User: The target is a PilZ domain-containing protein from Rhizobiaceae: MEQPDRRRQPRLRALKAGRAILPGGHSTFDCMIRNLSPLGAKVSFESTADIPPQFRLRLEDGTTHDCAVKWRSPREIGVEFLDALAS

The starting binder is a nanobody: QVQLVESGGGSVQPGESLRLSCQASGRSISMFLMAWYRQAPGKQRELVARITRHGYTSYGDSAWGRFTISRDNTRNTVYLQMTSLNVEDTAVYYCNGYTAKDLDFGEVDEYWGRGTQVTVSS

The two are predicted to dock like this:
């Protein structure tokens, strides 16, 4: 349960579960989406060592994005979305 | 700061064409996701077209096949070429842009123009 406080209102952003789907579709990794925008996302993993430079990100609502890794730390990856999704 | 200013709107008859322009100032749009939206009276604002910084495009259902978005980063300008216009295209058209606040593409600054009116009437 997320703890309410007054900083939550202007920065309310629920962490969203996601899944990284690697090329070929045989390997997946669970992740948490920290920031999400039309341009891309910051994504947390238990480990980023096995995440390739490009992968597909699936969100809880079934939405998918083709992602290019722009930076990497041991537990976080910043991605740019390569697709221009219409809504 | 980025300012987006639309131009090229006006009144036309069904079947005619218009080209809208969106001039950006303040920063280069070379790193921006750019879009056109429109809002007709009594309707919600809807996506017309988007173009990524790499040039990939997508279109809303109402625009597909008739409208073309393009960008000229050297002129800091985005265009919407509209053809085969009909009465349902009457709306205010807005230029929109997103850029990353830093290297974290999940956090963005968003910019809107004030719009240009397009009126299609017989």
């Amino acid at each position: 349960m997320e703890q309410p406080d007054r900083r939550r209102q202007p920065r309310l952003r629920a962490l969203k579960a996601g899944r990284a789907i690697l090329p070929g579709g045989h390997s997946t990794f669970d992740c948490m989406i920290r920031n999400l925008s039309p341009l891309g996302a910051k994504v947390s993993f238990e480990s980023t060592a096995d995440i390739p430079p490009q992968f597909r990100l699936r969100l809880e609502d079934g939405t998918t994005h083709d992602c290019a890794v722009k930076w990497r730390s041991p537990r976080e990856i910043g991605v740019e979305f390569l697709d221009a999704l219409a809504s | 700061q980025v300012q987006l200013v639309e131009s090229g709107g006006g009144s036309v008859q069904p079947g005619e064409s218009l080209r809208l322009s969106c001039q950006a100032s303040g920063r280069s749009i070379s790193m921006f996701l750019m879009a056109w939206y429109r809002q007709a009276p009594g309707k919600q604002r809807e996506l017309v077209a988007r173009i990524t910084r790499h040039g990939y495009t997508s279109y809303g259902d109402s625009a597909w096949g008739r409208f073309t978005i393009s960008r000229d980063n050297t002129r800091n300008t985005v265009y919407l070429q509209m053809t085969s216009l009909n009465v349902e295209d009457t709306a205010v058209y807005y230029c929109n842009g997103y850029t990353a606040k830093d290297l974290d593409f999940g956090e963005v600054d968003e910019y809107w123009g004030r719009g240009t009116q397009v009126t299609v009437s017989s």

Where do they meet?

Advisor: All structures and binding effects here are computed, not measured. Numbering is sequential along each chain, with no antibody scheme. The binder's CDR3 loop lies along target Asn35 to Lys42, CDR1 meets target Pro38 and Leu39, and CDR2 faces target Glu80 and the tail beyond it.

User: The first round changes binder Tyr56 to Leu in CDR2 and Gly106 to Ala in CDR3. The tyrosine grazes target Leu82 and Ala84, and the glycine skims the stretch around target Asn35. Would this disrupt binding?

Advisor: No, it enhances predicted binding, and this becomes the parent sequence, the base for further substitutions. Leu56 rests against target Asp83. Ala106 contacts target Asn35, Ala41 and Lys42, with a backbone hydrogen bond to Asn35. Its methyl may fill a gap, though either substitution could be responsible.

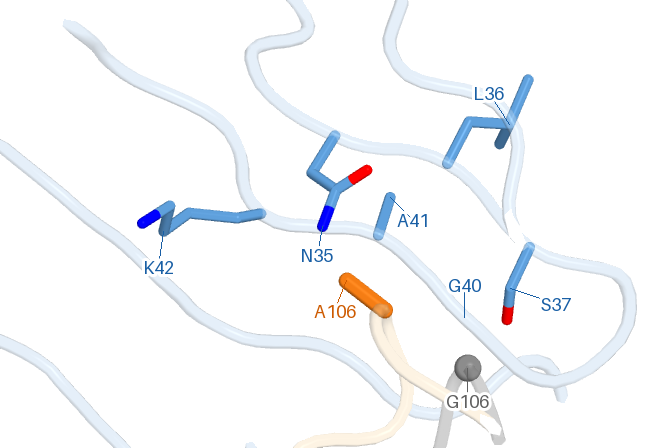
Gly106 to Ala near target Asn35, Ala41 and Lys42, with the old residue gray, the new orange and the target blue. Dashes in these pictures mark polar contacts in a single prediction; some don't hold up in repeat predictions, and the text doesn't count them.

User: Binder His54 hydrogen-bonds to target Glu80, while Asp109 in CDR3 has no stable partner. Gain, loss or no change from His54 to Asn with Asp109 to Ser?

Advisor: A predicted loss, so the parent sequence stays. No reliable bound structure emerges, but the shorter asparagine may fail to reach the glutamate.

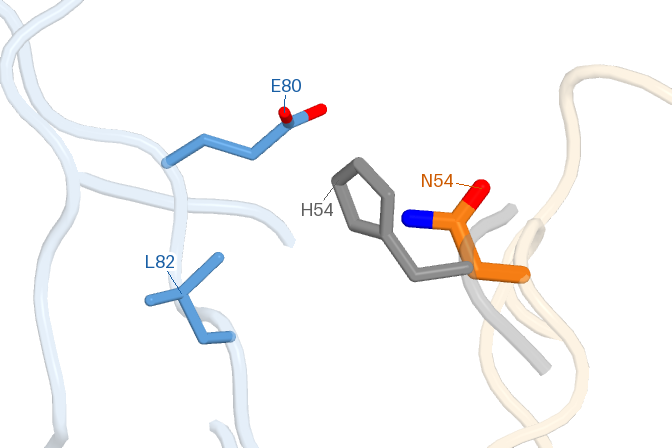
His54 to Asn beside target Glu80 and Leu82.

User: Binder Arg50 in CDR2 touches target Ala86, and Val108 in CDR3 touches target Ser37 and Leu39. Is binding worse or better with Arg50 to Met and Val108 to Gln?

Advisor: Far worse in the prediction, with no dependable placement. A longer, polar glutamine may suit the target leucine poorly, but the two effects cannot be separated.

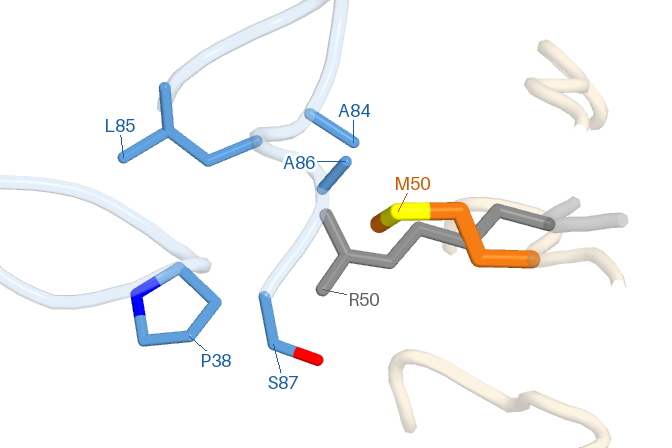
Arg50 to Met near target Ala84, Leu85 and Ala86.

User: Would Tyr98 to Glu with Ala106 to Gly disrupt binding? Tyr98 in CDR3 covers target Pro38 and Leu39, and Ala106 sits against target Asn35, Ala41 and Lys42.

Advisor: Yes, predicted binding is disrupted, and the new contacts are uncertain. Putting a charge against a nonpolar patch and removing the added methyl could both hurt.

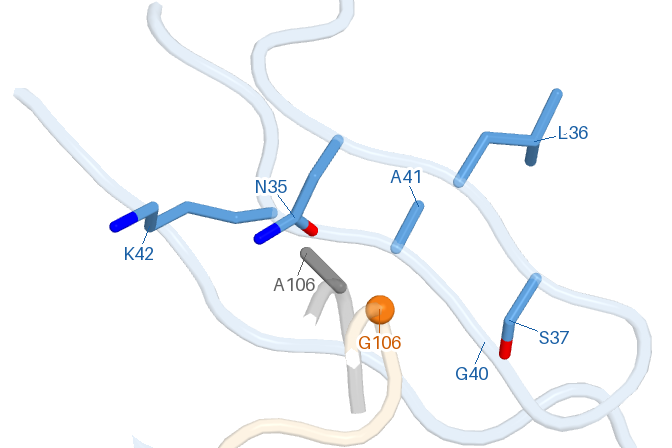
Ala106 to Gly near target Asn35, Ala41 and Lys42.

User: Leu33 in CDR1 also touches target Pro38 and Leu39. Arg53 in CDR2 forms a salt bridge with target Glu80, near target Lys70. Gain, loss or no change from Leu33 to Ile with Arg53 to His?

Advisor: A large computed loss, leaving no trustworthy complex. Histidine, shorter and mostly neutral, probably gives up the salt bridge, and isoleucine's branching may fit poorly.

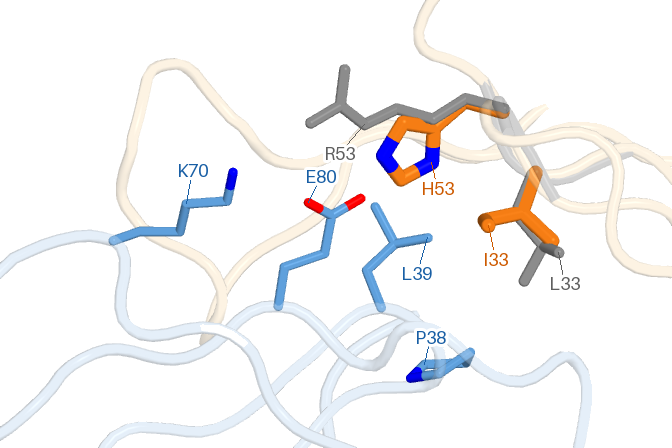
Leu33 to Ile and Arg53 to His, overlaid on the earlier pose, with target Pro38, Leu39, Lys70 and Glu80.

User: Thr52 in CDR2 leans on target Ala84, and Thr99 in CDR3 brushes target Leu39. Is binding worse or better with Thr52 to Asn and Thr99 to Ile?

Advisor: Better, as modelled, and both enter the parent sequence. Asn52 hydrogen-bonds to the backbone of target Leu82, while Ile99 remains peripheral. That suggests the amide helps, without isolating its effect.

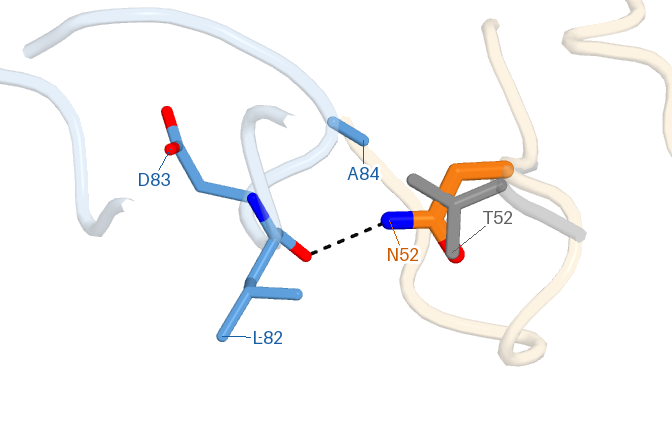
Thr52 to Asn beside target Leu82, Asp83 and Ala84.

User: Would Ser58 to Arg with Phe105 to Leu disrupt binding? Ser58 in CDR2 touches target Leu85. Phe105 in CDR3 nestles among target Leu39, Lys70 and Glu80, its backbone bonding to target Ser37 and Gly40.

Advisor: Yes, binding is expected to weaken. Leu105 loses the target Lys70 contact and Gly40 bond, and Arg58 only skims the tail, although binder Asp104 gains a salt bridge with target Lys42. Leucine may underfill the ring's space.

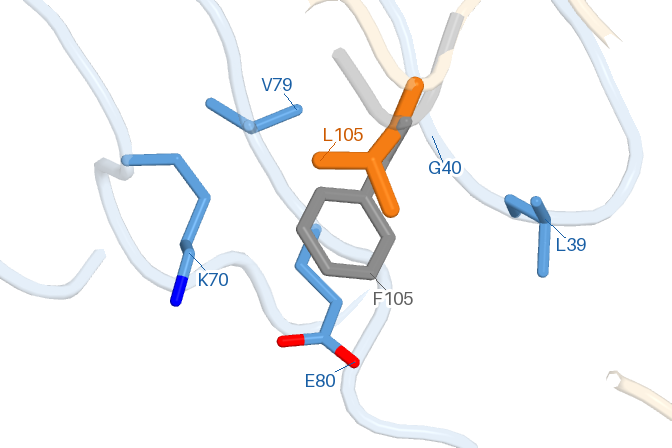
Phe105 to Leu among target Leu39, Gly40, Lys70 and Glu80.

User: Thr57 in CDR2 hardly reaches target Ala84, while binder Ala106 meets target Asn35, Ala41 and Lys42. Gain, loss or no change from Thr57 to Leu with Ala106 to His?

Advisor: Essentially no predicted change, so neither is kept. His106 retains those neighbours, but it and binder Glu107 lose their hydrogen bonds to target Asn35. Added packing by binder Arg50 and His54 may compensate.

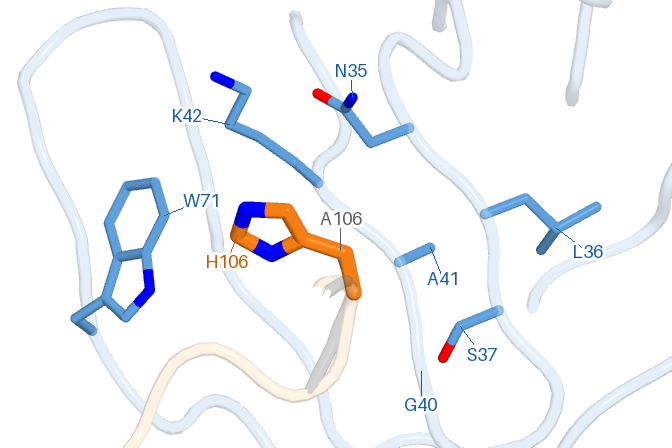
Ala106 to His near target Asn35, Ala41 and Lys42.

User: Is binding worse or better with Leu33 to Gly and Ile99 to Arg? The leucine covers target Pro38 and Leu39, and the isoleucine grazes the latter.

Advisor: Far worse by prediction, with no clear binding arrangement. Glycine removes a nonpolar contact and arginine brings charge near the same patch, so either could be at fault.

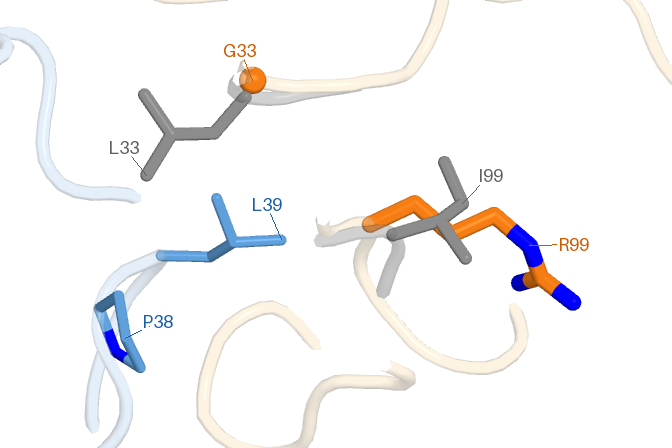
Leu33 to Gly and Ile99 to Arg, overlaid on the earlier pose, with target Pro38 and Leu39.

User: Would Thr57 to Val with Phe105 to Ile disrupt binding? The threonine still brushes target Ala84, and the ring lies among target Leu39, Lys70 and Glu80.

Advisor: Yes, predicted binding suffers severely, and the contacts are unresolved. Since binder position 57 appears to tolerate leucine, losing the flat aromatic ring is the likelier cause.

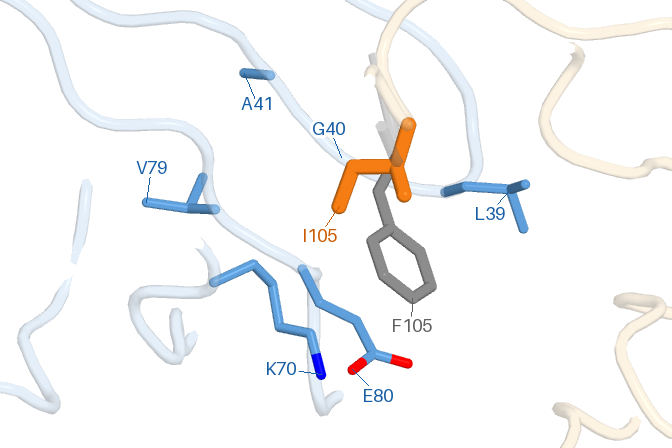
Phe105 to Ile among target Leu39, Lys70 and Glu80.

User: Binder Arg53 and His54 both engage target Glu80. Gain, loss or no change from Arg53 to Gln with His54 to Leu?

Advisor: A large predicted loss, without a credible bound structure. Glutamine has no charge and leucine's side chain cannot hydrogen-bond, which probably deprives the carboxylate of both partners.

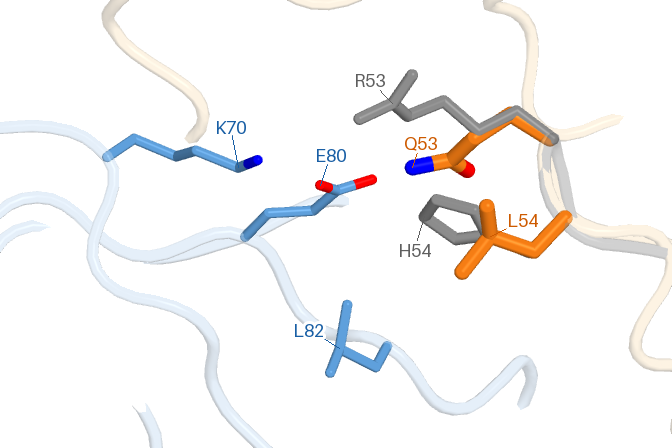
Arg53 to Gln and His54 to Leu, overlaid on the earlier pose, with target Lys70, Glu80 and Leu82.

User: Binder Arg50 now only grazes target Ala84 and Leu85, while Val108 touches target Ser37 and Leu39. Is binding worse or better with Arg50 to Thr and Val108 to Ala?

Advisor: Far better in the prediction, and both join the parent sequence. Thr50 contacts target Leu85 and Ala86 and hydrogen-bonds to the latter's backbone, while Ala108 keeps target Leu39. Binder Leu33 trades target Pro38 for Ala84 and Leu85, and binder framework Leu47 reaches target Ser87. Together, the smaller side chains may let the tail settle closer.

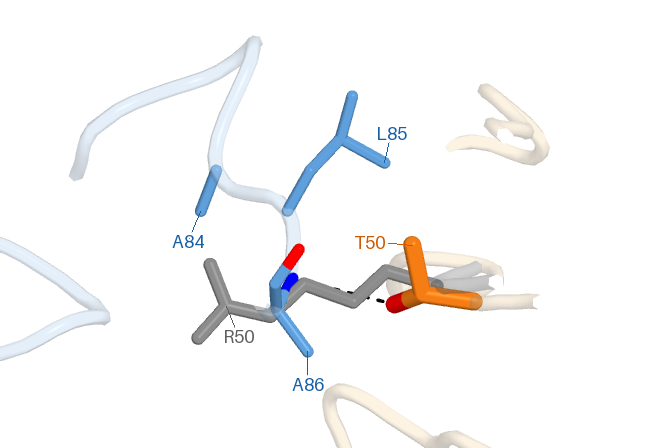
Arg50 to Thr beside target Ala84, Leu85 and Ala86.

User: Would Leu56 to Ile with Tyr98 to Gln disrupt binding? The leucine contacts target Asp83 and Leu85, and the tyrosine target Pro38 and Leu39.

Advisor: Yes, modelled binding weakens. Ile56 only skims the tail, Gln98 loses target Leu39, and binder Leu33 and Thr50 release target Leu85. New contacts elsewhere apparently fail to replace that nonpolar packing.

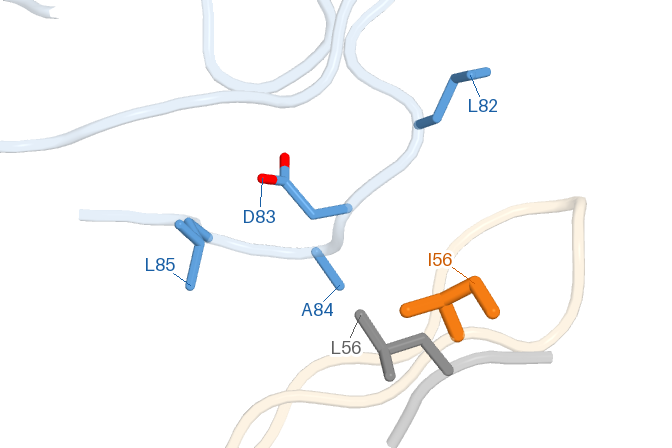
Leu56 to Ile along target Leu82 to Leu85.

User: Binder Asn52 hydrogen-bonds to the target backbone at Leu82 and Ala84, and Glu107 in CDR3 to target Asn35. Gain, loss or no change from Asn52 to Ile with Glu107 to Met?

Advisor: A large computed loss. Ile52 lies against target Leu82 to Ala84 without those bonds, Met107 makes little contact, and binder Thr50 loses its bond to target Ala86. Packing seems a poor substitute for these polar interactions.

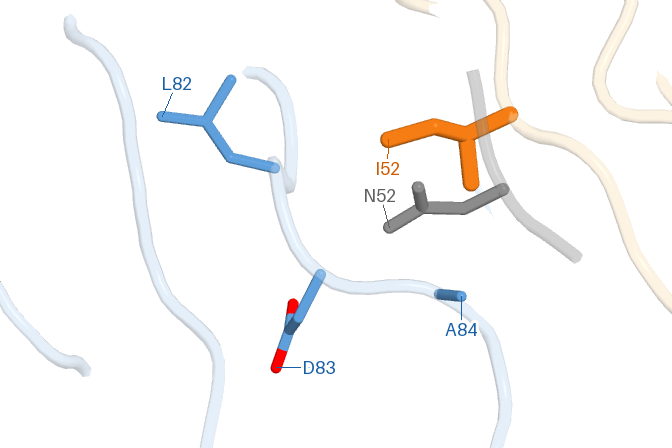
Asn52 to Ile beside target Leu82, Asp83 and Ala84.

User: Ala35 in CDR1 just reaches target Ala86, and binder Tyr98 covers target Pro38 and Leu39. Is binding worse or better with Ala35 to Lys and Tyr98 to Val?

Advisor: Far worse, as predicted. Binder Lys35 finds no lasting partner, Val98 keeps only target Leu39, and packing on target Ala84 and Leu85 thins. Valine may be too small, and lysine may disturb the tail.

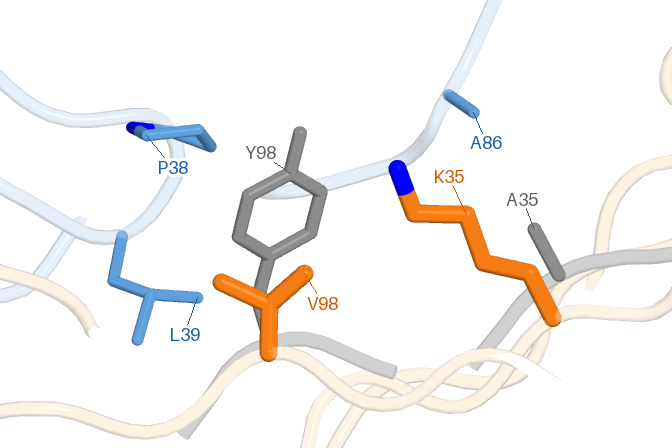
Tyr98 to Val and Ala35 to Lys with target Pro38, Leu39 and Ala86.

User: Would Leu56 to Phe with Ala100 to Tyr disrupt binding? The leucine rests on target Asp83 and Leu85, and Ala100 in CDR3 brushes target Leu39.

Advisor: Yes, predicted binding drops sharply. Phe56 meets target Leu82 and Tyr100 target Leu39, but the binder shifts, and its Leu33 and Thr50 lose target Leu85. The added bulk may force a poorer fit.

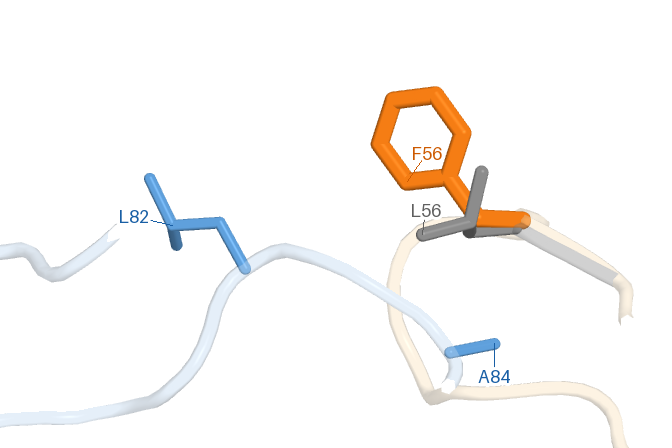
Leu56 to Phe near target Leu82 and Ala84, with the old binder overlaid on the new pose.

User: Gain, loss or no change from Tyr98 to Thr with Ala106 to Pro? The tyrosine spans target Pro38 and Leu39, and the alanine's backbone bonds to target Asn35.

Advisor: A large predicted loss, with no reliable structure to inspect. Threonine probably covers less of the patch, and proline may distort CDR3.

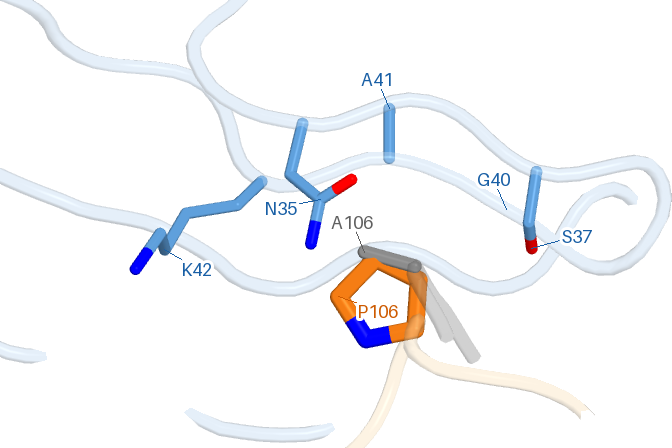
Ala106 to Pro near target Asn35, Ala41 and Lys42.

User: Which design is best overall, and what does this target want?

Advisor: The best carries Tyr56 to Leu, Gly106 to Ala, Thr52 to Asn, Thr99 to Ile, Arg50 to Thr and Val108 to Ala: QVQLVESGGGSVQPGESLRLSCQASGRSISMFLMAWYRQAPGKQRELVATINRHGLTSYGDSAWGRFTISRDNTRNTVYLQMTSLNVEDTAVYYCNGYIAKDLDFAEADEYWGRGTQVTVSS

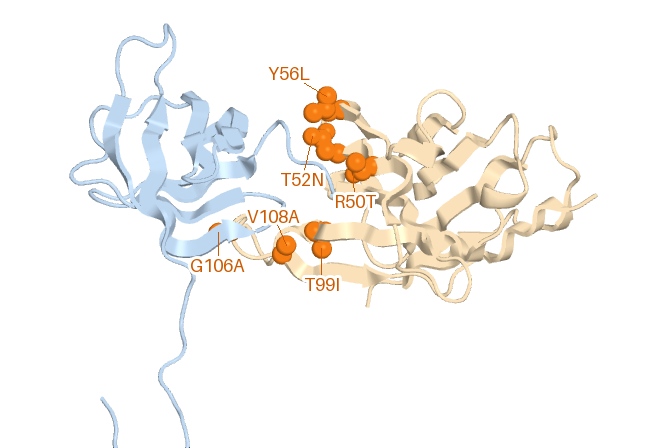
The final complex, with the target pale blue, the binder pale orange and the changed side chains as orange spheres.

Its interface is confidently modelled, and its predicted binding is far better than the starting nanobody's.

Because the substitutions come in pairs, individual preferences are inferences. The predictions favor binder Leu33 and aromatic Tyr98 and Phe105 around target Leu39, with compact alanines at binder positions 106 and 108. They favor positively charged Arg53 and hydrogen-bonding His54 facing target Glu80, and polar Glu107 facing target Asn35. Along the target's tail, they favor small, polar Thr50 and Asn52 on the binder to bond with the backbone, and Leu56 to pack alongside.

They argue against replacing the two aromatics, swapping hydrogen-bonding side chains for greasy ones, adding charge beside target Leu39, crowding the tail, or putting proline at binder position 106.